# Editing an antibody Fv against an Actinomycetes helix-turn-helix domain-containing protein

The target, a helix-turn-helix domain-containing protein from Actinomycetes: MSEAADRNPRVRLTSSSETGRAALATTDAAYYIGLAPATLKKWRVTGDGPPYVKIGTRIVYLVEDLHAWLLAHRIK

The starting Fv, with heavy (HC) and light (LC) chains each numbered sequentially: VH: QVQLQHSGGGLEQPGGSLRISCAASGFTVGSSKMSWVRQAPGKGLQWVSTIIPDIDMIHYADSVRGRFTVSRDTSKNMVYLQMNSLRVEDTALYYCVKQEFDDSFWGQGTLVTVSS VL: DIQMTQSPATLSVSPGETVTLSCRASQSIDNDVAWYRHKAGQAPMILVSGEFIRASGAPARFSGSGYGTEFTLTITSLQSEDFAVYYCLQYYIPEPTFGQGTKVEVK

The two are predicted to dock like this:
């Protein structure tokens, strides 16, 4: 496992047929986890939300990271 | 290169059904956010529906919810819009759209006409 | 439901002019606005999206601005291919909506 890939996850926008990708823009990511987009935007500033990837000025959320973040915040 | 090829348009009566299709090449439909957008004659653009990849989140405009169903066939790399209970106001040029974060790729559109 | 209202409805201008198109949202949408150009006989083309990033292939003469409810698209040095209809789109919620369009036509 490449340490660079783990610490700097890539979002691939592809015109090719093979690459899997589960990356969501802020609005879709918020809907996926049941929150308002404004909440994710605020959390990026405060550092409280799920991990995200920044590529240039673009912000994307990986679906597996959103899922893992939800699981990590389950209350028992 | 990204290409979107439309088919299945035509004439229907109110209350009828029609399925329109979008064949994709140069990318995998199953991993792409895909939308349908329409334009009625002399009118502006109207978003119809979106299917979001990997998690199958599907959203519909209020005007079509319950009547239209978007789906995809990943083995054929196709997106479909099944239109039931058609109304005259559904008459439009229907575009299939591949949506990316900063870009979008549009097919040429297919015409659906609903009249008695 | 979020409504997008564009103004003016029609703008008559000459090539080389700088024009500004307006779009107003019925509620705050931060800056979750995209702009499209739709030339007759062609598919719509995205020009600018969130945080006013120009789309791949969109000419540098297009720029967007705004936050909250008021948004603008500026076209500097208008070219012949820019005589078209322009739409704003909100994507603040998963159900996006287009404005009704602004037609830019040659004077």
């Amino acid at each position: 496992m490449s340490e660079a890939a783990d610490r700097n996850p890539r979002v691939r926008l592809t015109s090719s047929s093979e690459t899997g990708r589960a990356a969501l823009a802020t609005t879709d990511a918020a809907y996926y986890i049941g929150l308002a987009p404004a909440t994710l935007k605020k959390w990026r500033v405060t550092g409280d939300g799920p991990p995200y990837v920044k590529i240039g000025t673009r912000i994307v959320y990986l679906v597996e990271d959103l899922h893992a973040w939800l699981l990590a915040h389950r209350i028992k | 290169q990204v290409q979107l090829q439309h088919s299945g348009g035509g004439l229907e009566q109110p209350g009828g059904s029609l399925r329109i299709s979008c064949a994709a090449s140069g990318f995998t439909v199953g991993s792409s956010k895909m939308s349908w957008v329409r334009q009625a004659p002399g009118k502006g653009l109207q978003w119809v529906s979106t299917i979001i990849p990997d998690i199958d989140m599907i959203h519909y405009a209020d005007s079509v919810r319950g009547r239209f169903t978007v789906s995809r066939d990943t083995s054929k790399n196709m997106v479909y819009l099944q239109m039931n209970s058609l109304r005259v106001e559904d008459t439009a040029l229907y575009y299939c759209v591949k949506q990316e974060f900063d870009d979008s790729f549009w097919g040429q559109g297919t015409l659906v006409t609903v009249s008695s | 439901d979020i409504q997008m209202t564009q103004s003016p409805a029609t703008l008559s201008v000459s090539p080389g002019e700088t024009v500004t198109l307006s779009c107003r949202a019925s509620q705050s949408i931060d800056n979750d606005v995209a702009w499209y150009r739709h030339k007759a006989g062609q598919a719509p083309m995205i020009l600018v999206s969130g945080e006013f990033i120009r789309a791949s292939g969109a000419p540098a003469r297009f720029s967007g601005s705004g936050y909250g409810t008021e948004f603008t698209l500026t076209i500097t040095s208008l070219q012949s291919e820019d005589f078209a209809v322009y739409y704003c789109l909100q994507y603040y919620i998963p159900e996006p909506t287009f404005g009704q369009g602004t037609k830019v036509e040659v004077k």

All structures and binding effects here are computed, so treat them as plausible estimates rather than measurements.

## Round 1: HC I55V

HC I55, in CDR-H2, packs against target L24, Y32 and V63. Trimming it to valine brings a predicted gain and becomes the current lead. V55 keeps Y32 and V63 but lets go of L24, and the Fv shifts, with HC D102 no longer packing on target R58. A smaller hydrophobic side chain may let the loop settle more comfortably.

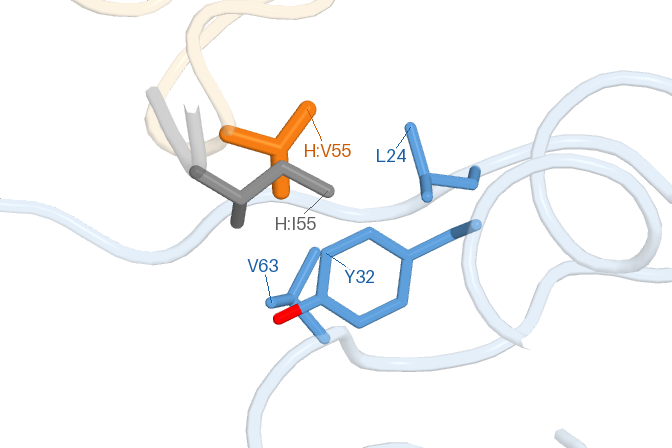
HC I55V near target L24, Y32 and V63, with the old side chain in gray, the new one in orange and target residues in blue. In every panel, a dashed line is a polar contact in that particular model; only those that persist from model to model count as bonds in the text.

## Round 2: LC Y92V

LC Y92, in CDR-L3, makes a backbone hydrogen bond to target T27. Valine causes a large predicted loss, leaving no reliable binding pose. A backbone bond needs no particular side chain, so the ring may matter for loop shape or surface fit.

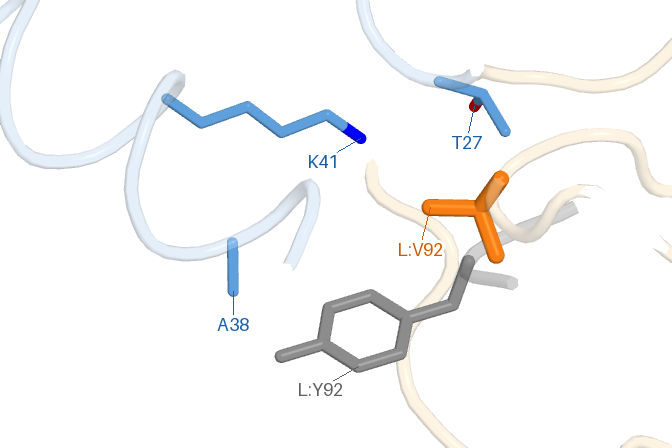
LC Y92V near target T27, A38 and K41.

## Round 3: HC D102S

HC D102, in CDR-H3, forms a salt bridge with R58 on a target strand. With serine, the predicted loss is large and the Fv cannot be placed with confidence. Short, neutral serine cannot replace the charge pair, which probably anchors this loop.

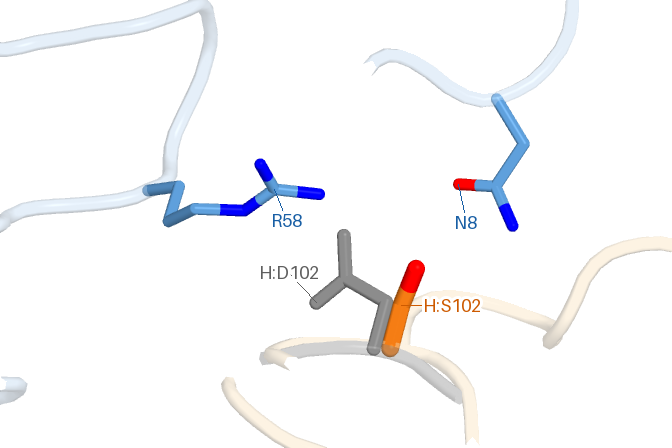
HC D102S near target N8 and R58.

## Round 4: HC V55I + LC I53T + LC Y92D

HC V55 contacts target Y32 and V63, LC I53 in CDR-L2 grazes target T57, and LC Y92 has its backbone bond to T27. Together the edits produce a large predicted loss. No dependable pose emerges. Removing the Y92 ring is a suspect, given round 2, but this combination cannot isolate it.

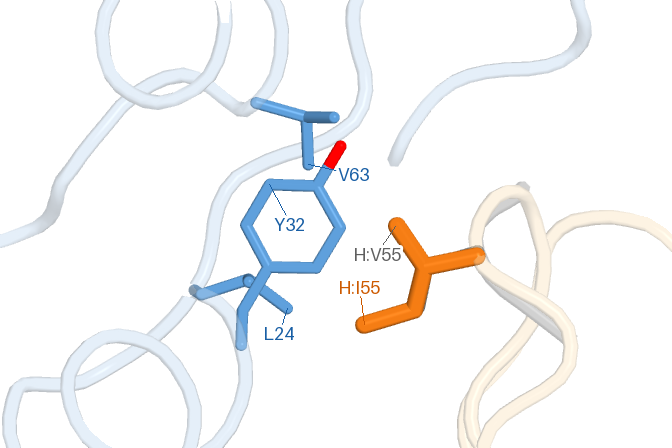
HC V55I near target L24, Y32 and V63.

## Round 5: HC D54A + HC D102E + LC I93Y

HC D54 rests on target A22, HC D102 pairs with R58, and LC I93 brushes T27. The result is a predicted gain, and all three edits enter the current lead.

A54 stays on A22, E102 preserves the salt bridge, and Y93 lightly touches target Y31. In the shifted pose, LC Y92 packs on target P37 and A38 and hydrogen-bonds to the A38 backbone. HC M57 loses target D28 and Y31, and HC H59 also leaves Y31. Better seating of Y92 may explain the gain, though no single edit can claim it.

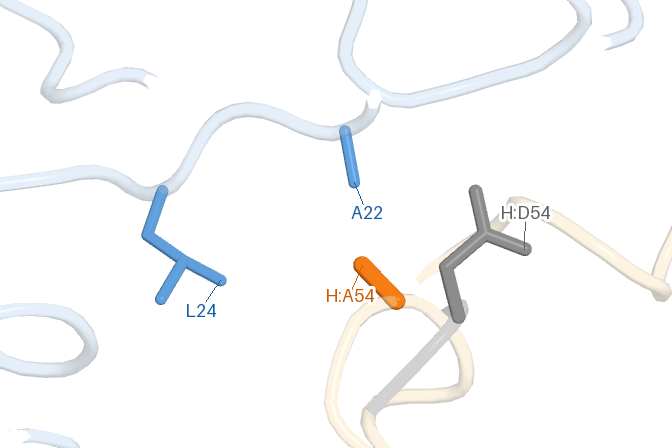
HC D54A near target A22 and L24.

## Round 6: LC D30Y

LC D30, in CDR-L1, forms a salt bridge with target K41. Tyrosine makes no appreciable predicted difference, so the current lead keeps aspartate. Y30 packs on target A38, and as the pose moves, LC N31 hydrogen-bonds to K41 and HC F101 gains target A23 and A25. These contacts plausibly offset the missing charge pair.

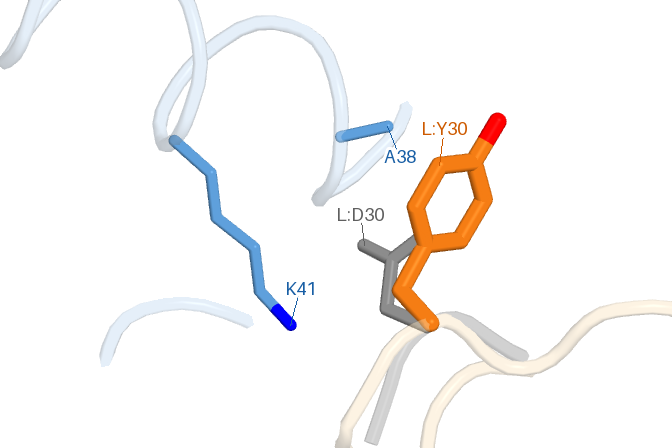
LC D30Y near target A38 and K41.

## Round 7: HC T28L + HC V55S + HC F101Q

HC T28 has no stable target contact. In the current lead, HC V55 lies against target L24, Y32 and V63, and HC F101 against R58 and V60. A large predicted loss follows, with no convincing pose. Making two hydrophobic contact residues polar is a likely cause, although their shares are unknown.

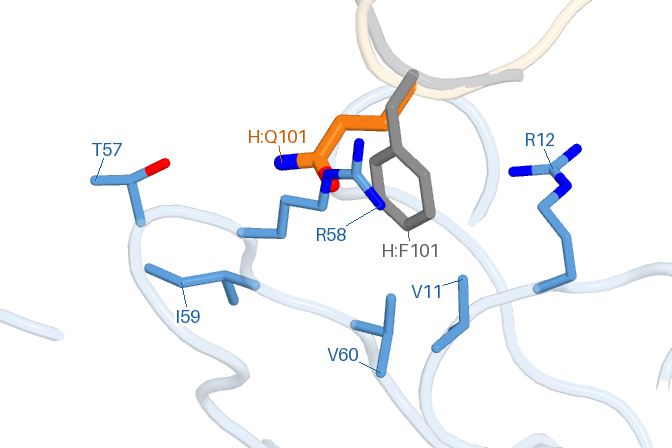
HC F101Q near target R58, I59 and V60.

## Round 8: LC Y92I

LC Y92 now packs on target P37 and A38, hydrogen-bonds to the A38 backbone and has a backbone bond to Y31. Isoleucine gives a large predicted loss, and the placement becomes uncertain. As with valine, hydrophobicity alone seems insufficient: a branched side chain offers neither the flat ring nor the hydroxyl.

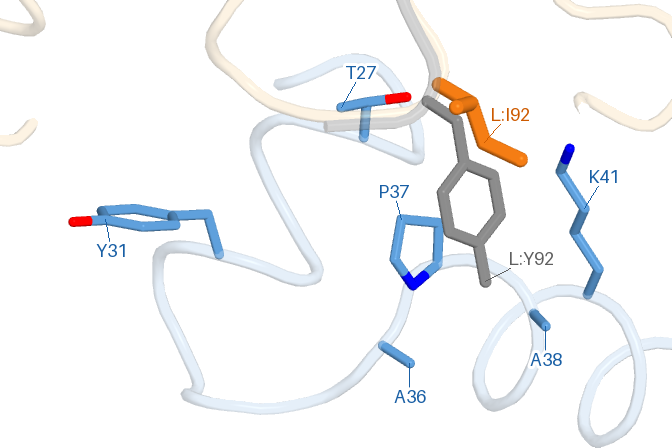
LC Y92I near target Y31, P37 and A38.

## Round 9: HC I52L + HC V55I + LC Y93I

HC I52 packs on target D28, HC V55 meets L24, Y32 and V63, and LC Y93 skims Y31. The trio leads to a large predicted loss and no trustworthy pose. Two edits restore starting residues, so the trouble may lie in leucine's different branching or in the combination.

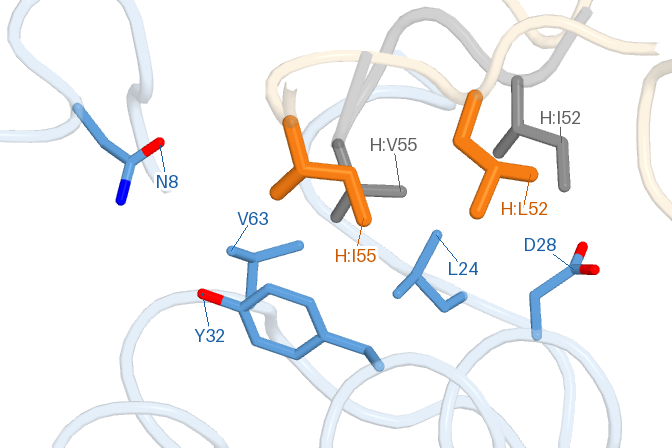
HC V55I and HC I52L near target L24, D28, Y32 and V63.

## Round 10: LC P94S

LC P94, in CDR-L3, packs against target Y31. Serine yields a predicted loss. The pose shifts and S94 only just reaches Y31. Proline probably supplies both a nonpolar face for the aromatic ring and stiffness for the loop.

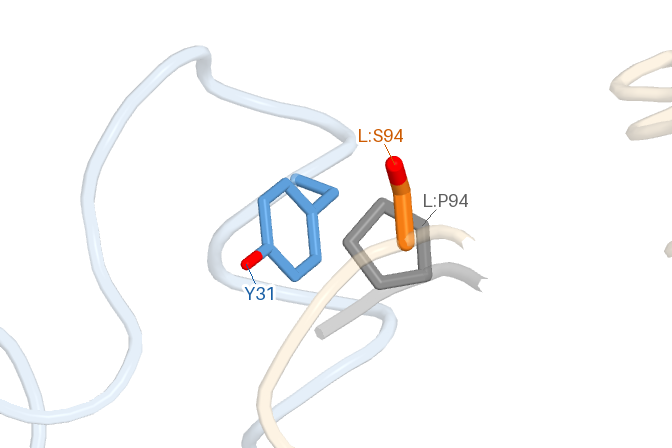
LC P94S near target Y31.

## Round 11: HC V55P + HC E100Y + HC F101Y

HC V55 sits on target L24, Y32 and V63, HC E100 makes no consistent contact, and HC F101 covers R58 and V60. This set incurs a large predicted loss, without a credible pose. Proline could distort CDR-H2, or the tyrosines could crowd CDR-H3; the effects cannot be separated.

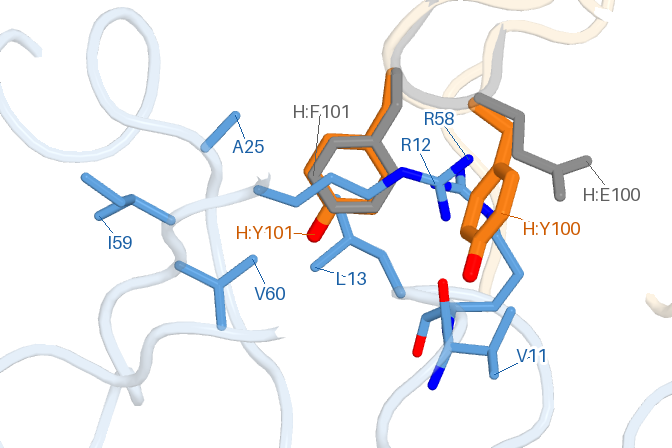
HC F101Y and HC E100Y near target A25, R58 and V60.

## Round 12: LC Y93W

LC Y93 makes only glancing contact with target Y31. Tryptophan results in a large predicted loss and no settled pose. So light a contact does not explain this, though the larger ring might disturb neighboring LC Y92 and P94.

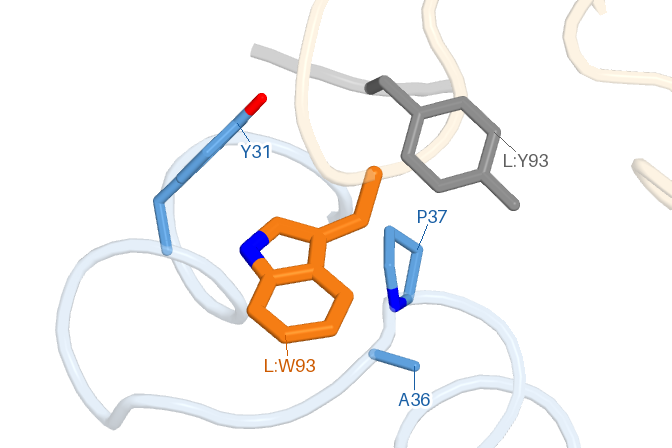
LC Y93W near target Y31, A36 and P37.

## Round 13: HC P53I + HC E102D + LC Y93G

HC P53 has no steady hold on the target, HC E102 pairs with target R58, and LC Y93 grazes Y31. The prediction is essentially unchanged, and the current lead stays.

D102 retains the salt bridge, G93 still brushes Y31, and I53 makes no lasting contact. The shifted pose puts HC I52 on target L24 and HC M57 on D28 and Y31, while HC V55 loses L24 and LC Y92 its bond to A38. These trades may cancel. In this combination, the shorter acid suffices and the Y93 ring appears dispensable.

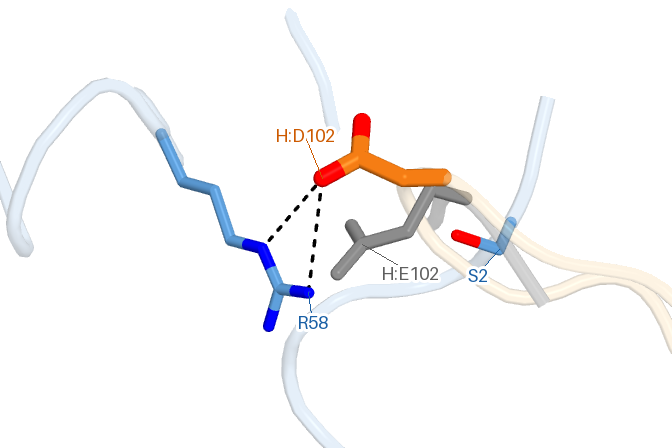
HC E102D near target S2 and R58.

## Round 14: HC G26R + HC F101S + LC D32G

HC G26 has no regular contact, HC F101 packs on target R58 and V60, and LC D32 forms a salt bridge with K41. The predicted loss is large, and no pose is well supported. Removing an aromatic contact and a charge pair together could account for it.

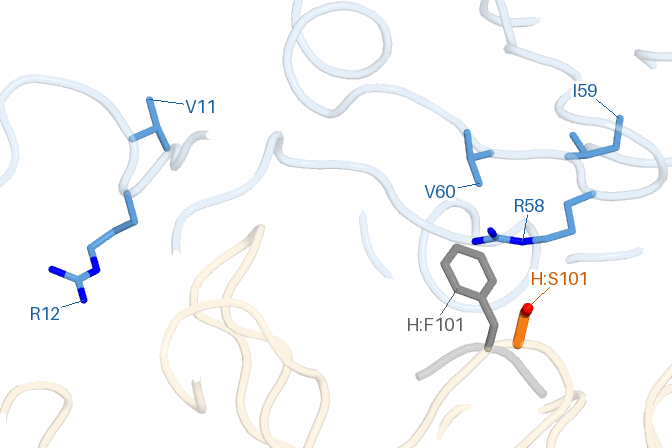
HC F101S near target R58, I59 and V60.

## Round 15: HC G30S + HC P53I + LC I29V

HC G30 in CDR-H1, HC P53 in CDR-H2 and LC I29 in CDR-L1 all lack steady target contacts. Changing them delivers a predicted gain, and this variant becomes the current lead.

The new residues make no steady contacts either, but the pose adjusts. HC I52 takes over target L24 from HC V55, HC M57 regains D28, and HC F101 reaches A25. The benefit is probably indirect, through loop shape, and belongs to the three edits as a set.

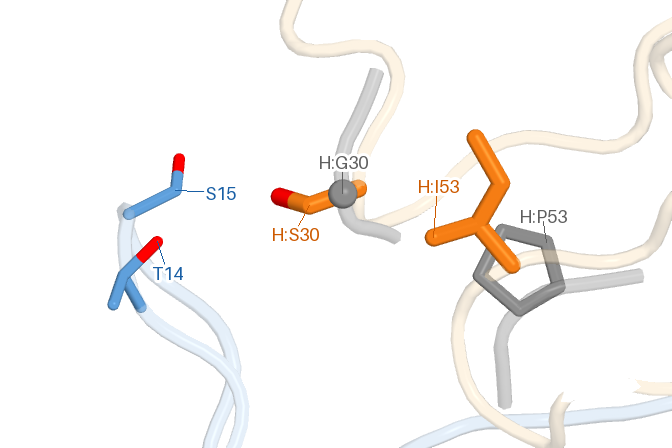
HC G30S and HC P53I near target T14 and S15.

## Round 16: HC Q99H + LC F52N + LC Y91K

LC Y91 packs on target T27, while HC Q99 and LC F52 have no persistent contacts. The variant shows neither a clear predicted gain nor a loss and is not kept. K91 only brushes T27, H99 and N52 add no stable contacts, and HC F101 slips off target A25 as the pose moves. The Y91 ring appears less critical than that of Y92.

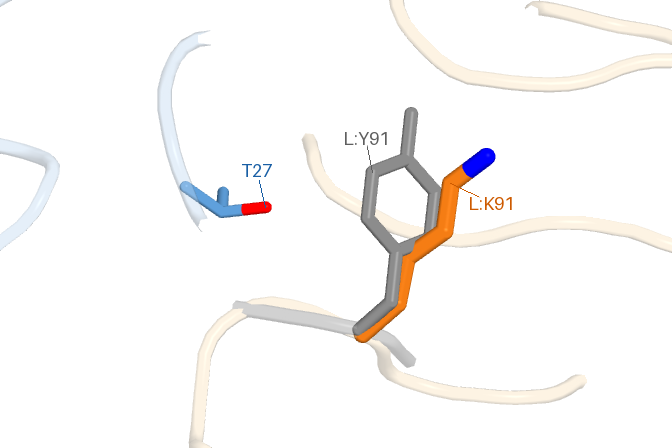
LC Y91K near target T27.

## Round 17: HC V55I + HC D103M + LC D30G

HC V55 contacts target Y32 and V63, HC D103 lightly touches R58, and LC D30 pairs with K41. These edits bring a large predicted loss, so the current lead stands.

I55 packs on L24 and Y32, while M103 and G30 make no steady contact. The Fv shifts: HC M57 and H59 meet target Y31 and LC Y91 gains a backbone bond to T27, but LC Y92 loses its backbone bond to Y31 and its packing on A38. Removing two acids near basic target residues and unseating Y92 may both contribute.

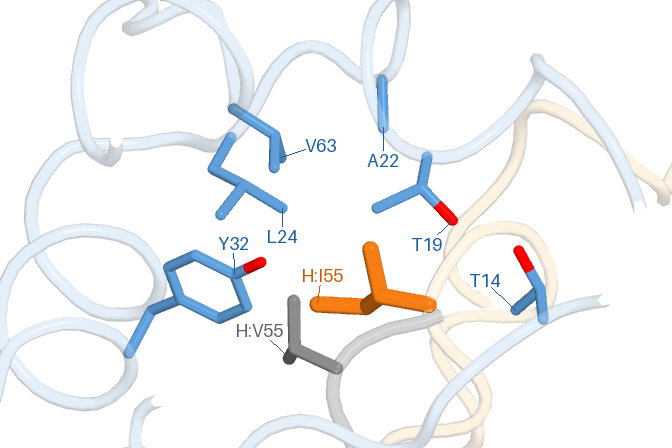
HC V55I near target L24, Y32 and V63.

## What this target wants

The best design comes from round 15: VH: QVQLQHSGGGLEQPGGSLRISCAASGFTVSSSKMSWVRQAPGKGLQWVSTIIIAVDMIHYADSVRGRFTVSRDTSKNMVYLQMNSLRVEDTALYYCVKQEFEDSFWGQGTLVTVSS VL: DIQMTQSPATLSVSPGETVTLSCRASQSVDNDVAWYRHKAGQAPMILVSGEFIRASGAPARFSGSGYGTEFTLTITSLQSEDFAVYYCLQYYYPEPTFGQGTKVEVK

It carries HC G30S + P53I + D54A + I55V + D102E and LC I29V + I93Y. Its predicted gain over the start is large, and its interface is modelled with moderate confidence.

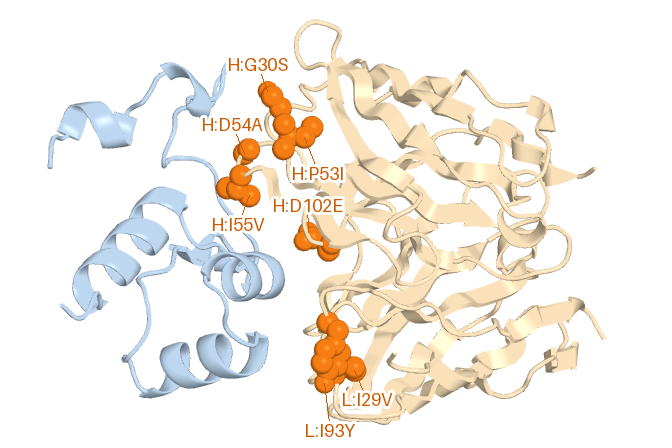
The final complex, with the target in pale blue, the binder in pale orange and side chains that differ from the start as orange spheres.

The predictions favor an acid at HC 102 facing target R58, tyrosine at LC 92 against P37 and A38, and proline at LC 94 against Y31. Single edits support each preference.

They also favor hydrophobic packing from CDR-H2, with HC V55 on target Y32 and V63, flanked by HC I52 and M57 around L24, D28 and Y32. HC F101 covers target A25, R58 and V60; every replacement fares badly, though always alongside other edits. HC K33 pairs with target D28, a contact never tested by editing. LC D30 and D32 pair with K41, although tyrosine can stand in at LC 30.

The predictions argue against serine at HC 102 or LC 94, branched aliphatic residues at LC 92 and tryptophan at LC 93. Combinations that strip several hydrophobic or charged contacts also look risky, while edits beside the contact residues may help by adjusting how the loops sit.